The binder covers a patch of β-strands and the helix beside them on a ribosomal subunit interface protein from an unclassified member of the Parcubacteria group. The surface mixes acidic, basic and hydrophobic side chains. All structures and binding effects here are computed rather than measured, and may be mistaken.

Target sequence, possibly one domain of the protein: MVIKLKGTQLELTPAIEQYVRQKLDSVRRLIVRIDASNVAEADVEIERTTRHHRRGLVYRAEINLALPKELLRAEALSEDIRLAVNEATEELRRQIKKYKAKLETQFRQARKINT

Starting binder, a 126-residue nanobody: QVQLVESGGGLVQPGGSLRLSCAASGSDFSRSDKGWYRQAPGKQRELVAHIKRFGNTYYADSVKGRFTISRDNAKNTVYLQMNSLKPEDTAVYYCNEVDPSIRSYSVSDPDVYSSWGQGTQVTVSS

Modelled complex:
Amino acid sequence: MVIKLKGTQLELTPAIEQYVRQKLDSVRRLIVRIDASNVAEADVEIERTTRHHRRGLVYRAEINLALPKELLRAEALSEDIRLAVNEATEELRRQIKKYKAKLETQFRQARKINT
Amino acid sequence: QVQLVESGGGLVQPGGSLRLSCAASGSDFSRSDKGWYRQAPGKQRELVAHIKRFGNTYYADSVKGRFTISRDNAKNTVYLQMNSLKPEDTAVYYCNEVDPSIRSYSVSDPDVYSSWGQGTQVTVSS
């Protein structure tokens, strides 16, 4: 899995970059069988928003995961950069599980038609 | 309120090129993710290309390296440059826009799109 990381209105420190890579390792493990060629791409954006009307939710994390036949998006806002990354990662994992279940259902249906 | 109008389709020989355009009105063009889908006769709609509001792009494997999606926020237009066209590229091509209120989604889920164009026919035949 290739990870591309972008900061918007903030500087990404090496510590934040390391944290993102550690959190996305759980994503990599979850997709290992559906990305056998290791060509999946995760585009990660972390943004400091300029709007302060909702105090405490100043960071946005967005993850776009490109799979062989699907593109998944997850987004979370939080008071803390690491918490935003965690929440977006957990949402992405939920989307991956939903996608894997959809694939399994499609295989079952295709086998019924052929039998 | 959002209206999407595709243009630039036509008949082309194999190996040829076409450029599709999608003009948008009635929306904040710069705030939404956009895409191109296609539907061949008797088949389901399939993703062709998707572009994020910040410019990141994604392509179906069948078109990767041959097709290029781009956006011009000043003209409220999304483009699909199609090169090295093949007979299997024959379809009606639709542009679409993701509902900006949806934070998490899969691009294959048709329910996340707030708008679809009427489509433009592309025919690749000798």

Positions run sequentially along each chain, without an antibody numbering scheme. In the starting model, the binder's CDR3 loop lies along the target strand from E70 to E75, while CDR2 reaches across to target D43, E45 and N64. Each trial modifies the best design so far, initially this one.

## Trial 1: position 103

With R to I at position 103, the binder is predicted to underperform the starting design. In CDR3, R103 rests against target E75 and forms a salt bridge with it, while its backbone hydrogen-bonds to target R73. Isoleucine keeps the backbone bond and still touches E75, but has no charge to pair with it, which probably explains the loss. The change is dropped.

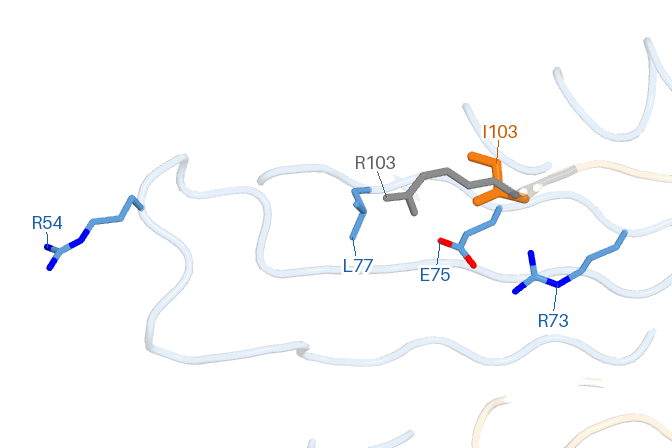
R to I at position 103 near target R73, E75 and L77, with the old side chain in gray, the new one in orange and target residues in blue. Here and below, any dashes link polar atoms that lie close in one sampled model; the text counts only contacts that most of the models share.

## Trial 2: position 105

The variant with Y to G at position 105 has lower predicted affinity. Y105 in CDR3 holds target R73 through both a backbone hydrogen bond and side-chain contact, and glycine retains only the bond. Binder S106 and S108 also lose their hold on target E70, despite some new bonds elsewhere. The ring may both cover the arginine and steady the loop, so tyrosine stays.

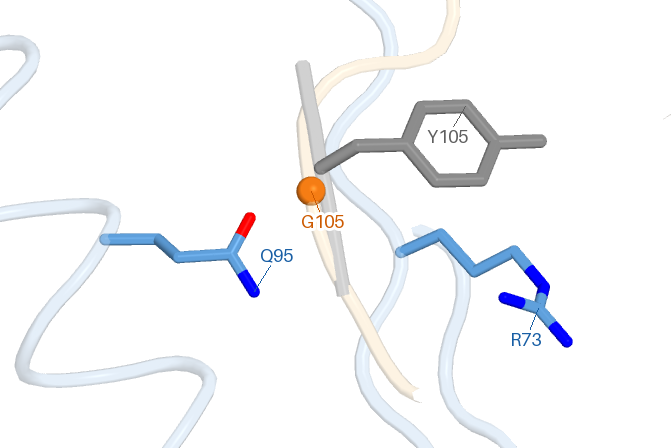
Y to G at position 105, with target R73 and Q95.

## Trial 3: position 103

If the binder is changed from R to D at position 103, it is expected to bind far less strongly. The model cannot place this variant reliably, so its contacts are unknown. Aspartate would put a negative charge where arginine pairs with target E75, making repulsion a plausible cause. Arginine is retained.

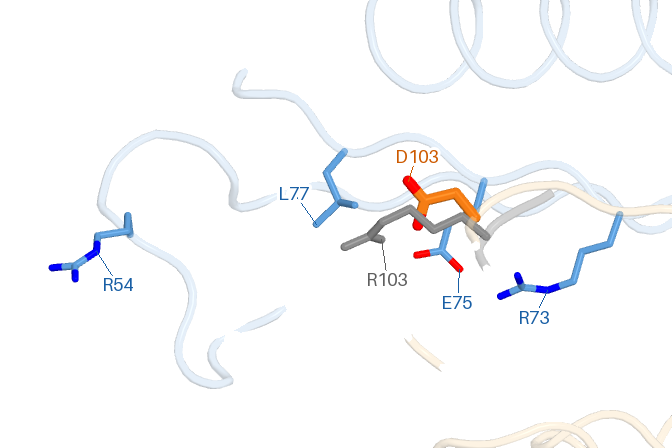
R to D at position 103, with target R73, E75 and L77.

## Trial 4: positions 50 and 107

Together, H to F at position 50 and V to F at position 107 are predicted to harm binding. Both positions, in CDR2 and CDR3 respectively, touch target L71 before and after, and 107 keeps its backbone bond to it. Binder K52 loses its close fit against target N64. The rings may crowd the space around L71, though neither can be blamed individually. Neither is kept.

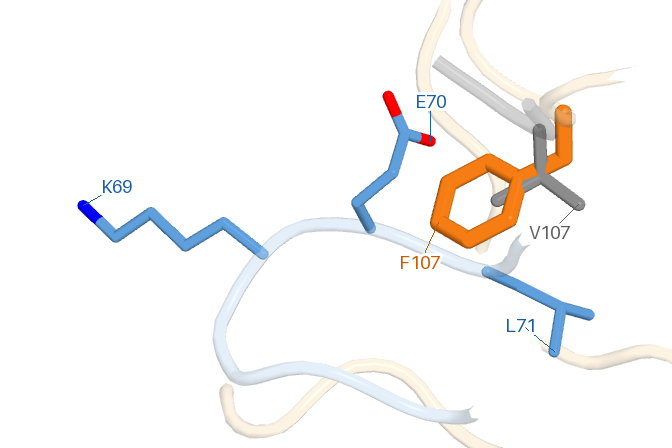
V to F at position 107, with target K69, E70 and L71.

## Trial 5: positions 56 and 108

Combining N to I at position 56 with S to N at position 108 is expected to improve binding. In CDR2, position 56 goes from grazing target D43 to grazing both D43 and N64. In CDR3, S108 hydrogen-bonds to target E70 through its side chain and backbone, whereas N108 bonds to E70 and the backbone of K69. Binder S106 no longer rests against E70. The longer amide may bridge this turn of the target better, but the two changes are not tested separately. Both are carried forward.

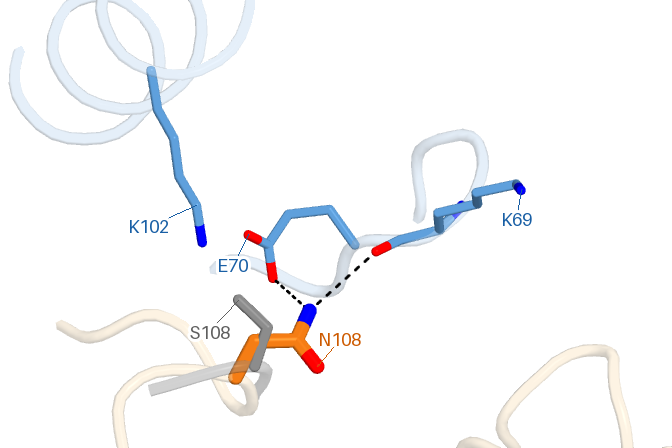
S to N at position 108, with target K69, E70 and K102.

## Trial 6: positions 103 and 105

With R to S at position 103 and Y to W at position 105, modelled binding deteriorates sharply from the best design so far. Serine keeps the backbone bonds to target R73 and E75 but gives up the salt bridge. Tryptophan contacts R73 much as tyrosine does, and binder R31 now sits near the like-charged target R51. Losing the salt bridge probably contributes, while the larger ring's share is unknown. The pair is discarded.

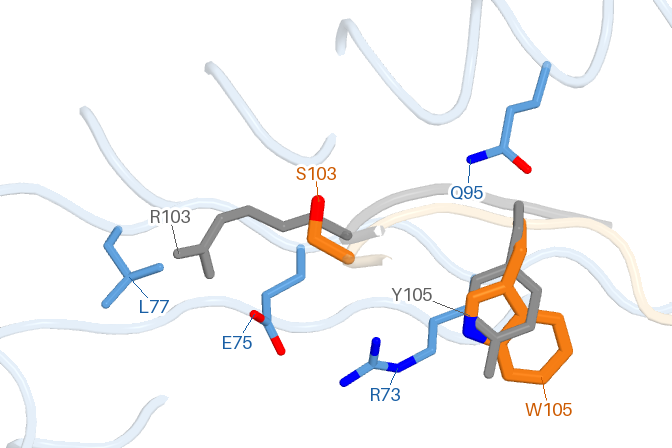
R to S at position 103 and Y to W at position 105, with target R73, E75, L77 and Q95.

## Trial 7: positions 104 and 108

As long as it carries S to A at position 104 and N to R at position 108, the binder is predicted to trail the best design so far. Alanine touches target A74 and Q95 but lacks the hydroxyl that bonds to the backbone of E75. Arginine only brushes target K69 and E70, where asparagine hydrogen-bonds, and binder Y58 loses its bond to the E70 backbone. An opposite charge near E70 apparently does not make up for these losses. Both changes are dropped.

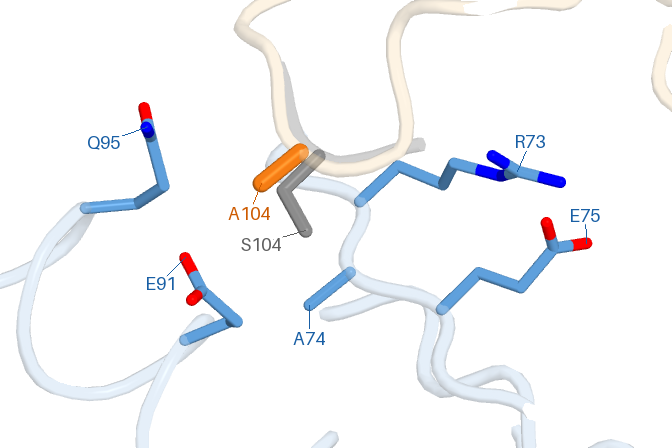
S to A at position 104, with target R73, A74, E75, E91 and Q95.

## Trial 8: positions 105 and 108

Predicted affinity is much lower for the variant with Y to R at position 105 and N to S at position 108. No dependable binding arrangement emerges. Serine is tolerated at 108 in the starting design, so suspicion falls on the arginine, which would replace the ring against target R73 with a like charge. Neither change is adopted.

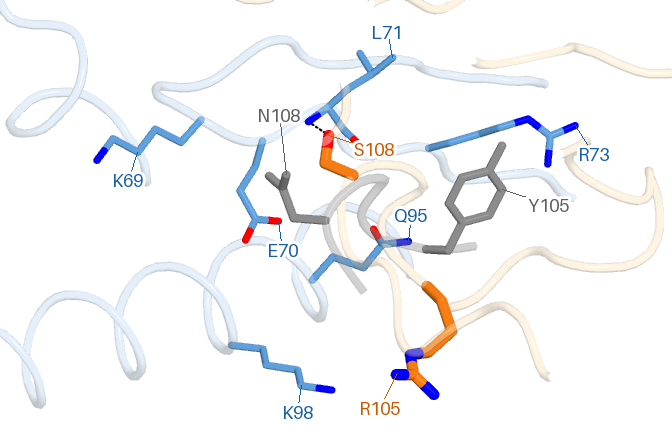
Y to R at position 105 and N to S at position 108, with target K69, E70, L71, R73, Q95 and K98.

## Trial 9: position 107

If V to I at position 107 is introduced, the binder is expected to hold the target less strongly. Isoleucine preserves both the backbone bond and the side-chain contact with target L71. However, binder Y58 loses its bond to the backbone of target E70, and binder S104 comes away from target A74. Even one extra carbon may shift the neighbours in a snug site, consistent with the earlier phenylalanine result. Valine stays.

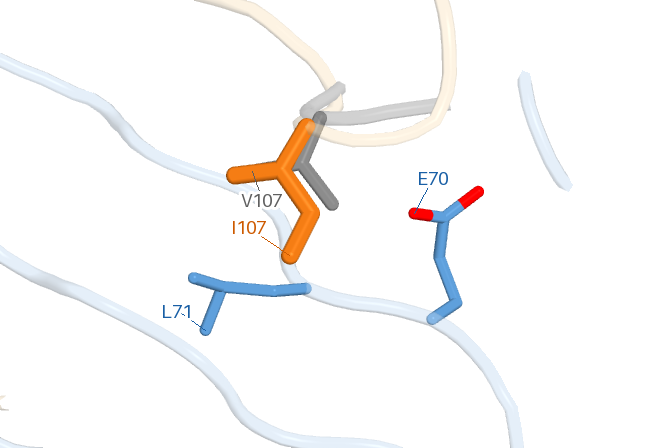
V to I at position 107, with target E70 and L71.

## Trial 10: positions 105 and 106

The pairing of Y to R at position 105 with S to Q at position 106 is computed to be very harmful to binding. Beforehand, Y105 lies against target R73 and S106 hydrogen-bonds to target E70. Afterwards, the binder's position is too uncertain to read contacts. Repulsion from R73 is again plausible, and the effect of glutamine cannot be separated. The pair is set aside.

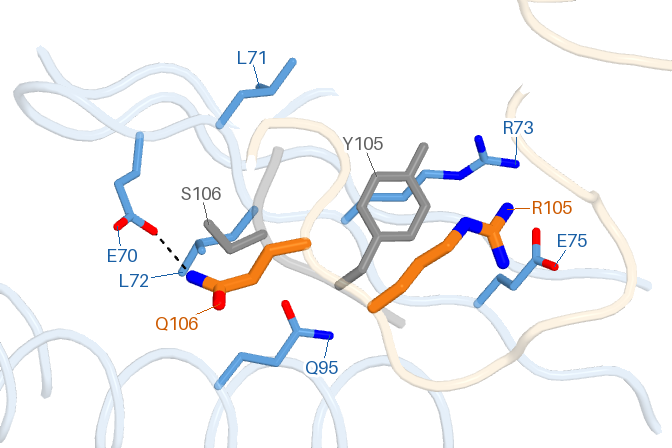
Y to R at position 105 and S to Q at position 106, with target E70, L71, L72, R73, E75 and Q95.

## Trial 11: position 103

Changing R to W at position 103 is expected to weaken binding greatly. Tryptophan touches target E75 and reaches L77, but loses both the salt bridge and the backbone bond with E75. Binder S104 also loses contact with target A74. Added hydrophobic surface seems a poor exchange for the positive charge, which every replacement tried here removes. Arginine remains.

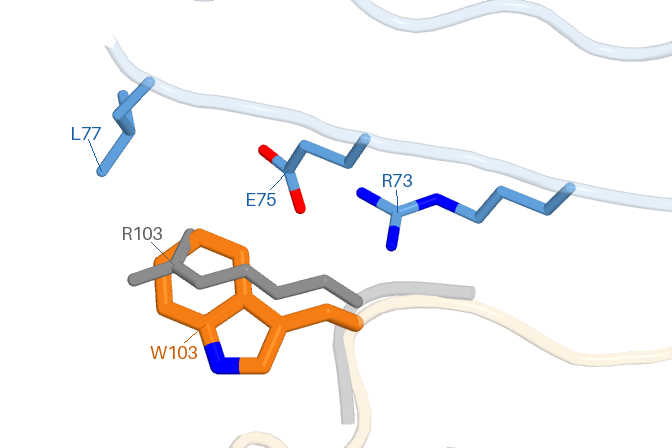
R to W at position 103, with target R73, E75 and L77.

## Trial 12: positions 56 and 105

With I to L at position 56 and Y to R at position 105, predicted binding falls far below the best design so far. The model again finds no trustworthy placement. Position 56 has only light contact with target D43 and N64, and leucine is a conservative swap. Arginine at 105 gives this result with three different partners, making it the likely cause, although it is never tested alone. Both changes are rejected.

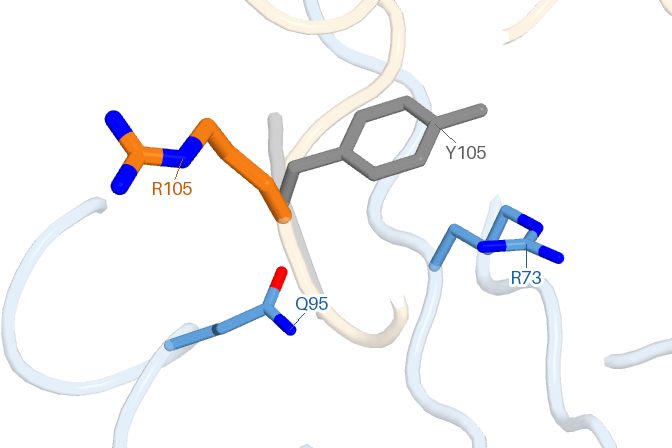
Y to R at position 105, with target R73 and Q95.

## Trial 13: positions 58 and 104

Carrying Y to R at position 58 and S to N at position 104, the binder is predicted to underperform the best design so far. In CDR2, R58 gains a salt bridge with target D43 and still touches L71, but loses tyrosine's bond to the E70 backbone. N104 keeps the bond to the backbone of target E75 and leans on E91 instead of A74. Binder R103 loses its backbone bond with E75, and binder N108 trades its bonds to K69 and E70 for one to L71. This rearrangement may cost more than the salt bridge earns, and neither change is kept.

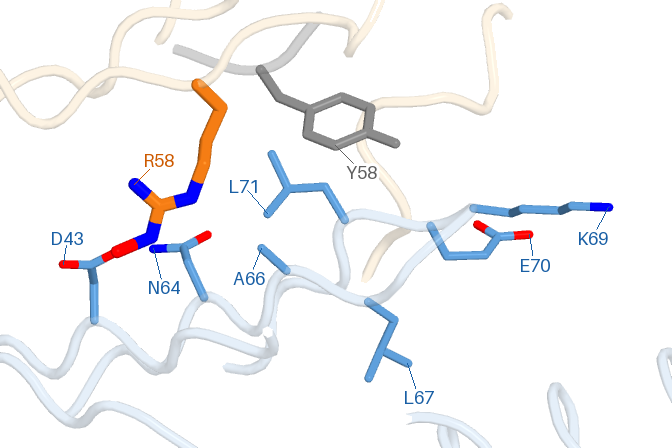
Y to R at position 58, with target D43, N64, K69, E70 and L71.

## Trial 14: positions 52 and 102

The variant with K to V at position 52 and I to V at position 102 has higher predicted affinity. In CDR2, K52 hydrogen-bonds to target N64 but holds a positive charge near target R73. Valine gives up both, lightly touching target E62, N64 and L71. Position 102 in CDR3 only skims R73 with either residue. Relief of repulsion is a reasonable explanation, though the changes are not separated. Both are carried forward.

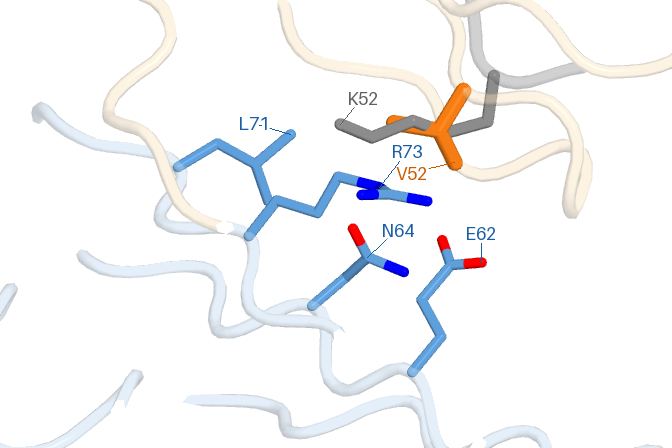
K to V at position 52, with target E62, N64, L71 and R73.

## Trial 15: position 30

For binding to the target, S to R at position 30 is predicted to be beneficial. Neither residue at this CDR1 position makes lasting contact with the target. Elsewhere, binder R53 switches its salt bridge from target E47 to E75, coming near R73, and binder N108 settles against E70, while binder Y58 loses a contact with K69. These shifts do not clearly explain the gain, which may be indirect. The change is kept.

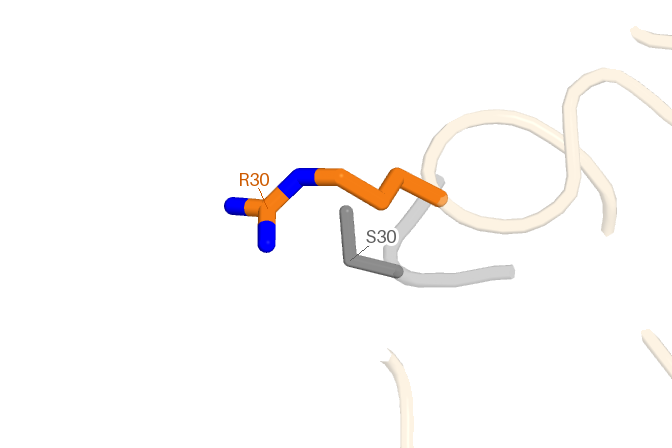
S to R at position 30, with no target residue close enough to be drawn.

## What the target wants from a binder

The best design overall carries S to R at position 30, K to V at position 52, N to I at position 56, I to V at position 102 and S to N at position 108. It is predicted to bind far better than the start, with a confidently modelled interface.

Final sequence: QVQLVESGGGLVQPGGSLRLSCAASGSDFRRSDKGWYRQAPGKQRELVAHIVRFGITYYADSVKGRFTISRDNAKNTVYLQMNSLKPEDTAVYYCNEVDPSVRSYSVNDPDVYSSWGQGTQVTVSS

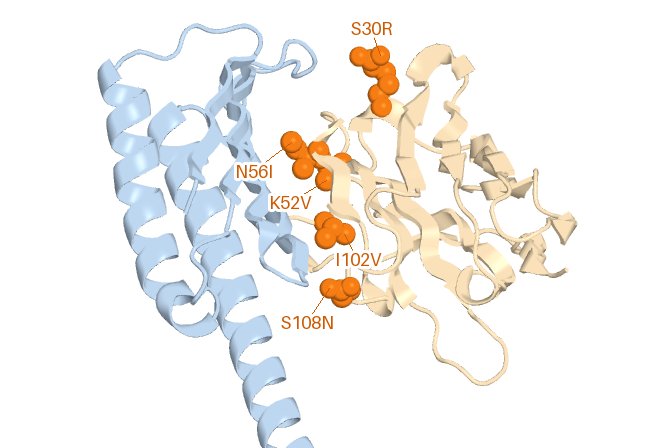
The whole final complex, with the target in pale blue, the binder in pale orange and side chains that differ from the start as orange spheres.

The predictions favor a CDR3 whose backbone pairs with the target strand, through binder positions 103, 105 and 107 to target E75, R73 and L71. Position 103 prefers arginine, whose salt bridge is with target E75 in earlier models and E91 in the final one. Position 105 suits tyrosine against R73, and 107 a compact valine against L71. Small polar side chains at 104, 106 and 108 supply hydrogen bonds, with serine at 104 reaching the target helix and the other two holding E70.

Around this core, the models favor binder Y58 bonding to the target backbone at K69 and E70, and uncharged, hydrophobic residues at 52 and 56 over target N64 and D43, though these preferences come from paired changes. Binder D33 and D109 add salt bridges to target R73 and K98, and arginine at 30 is favored without a direct contact.

The predictions argue against removing the positive charge at 103, placing one at 52 or 105 beside target R73, stripping the ring from 105, or adding bulk around target L71.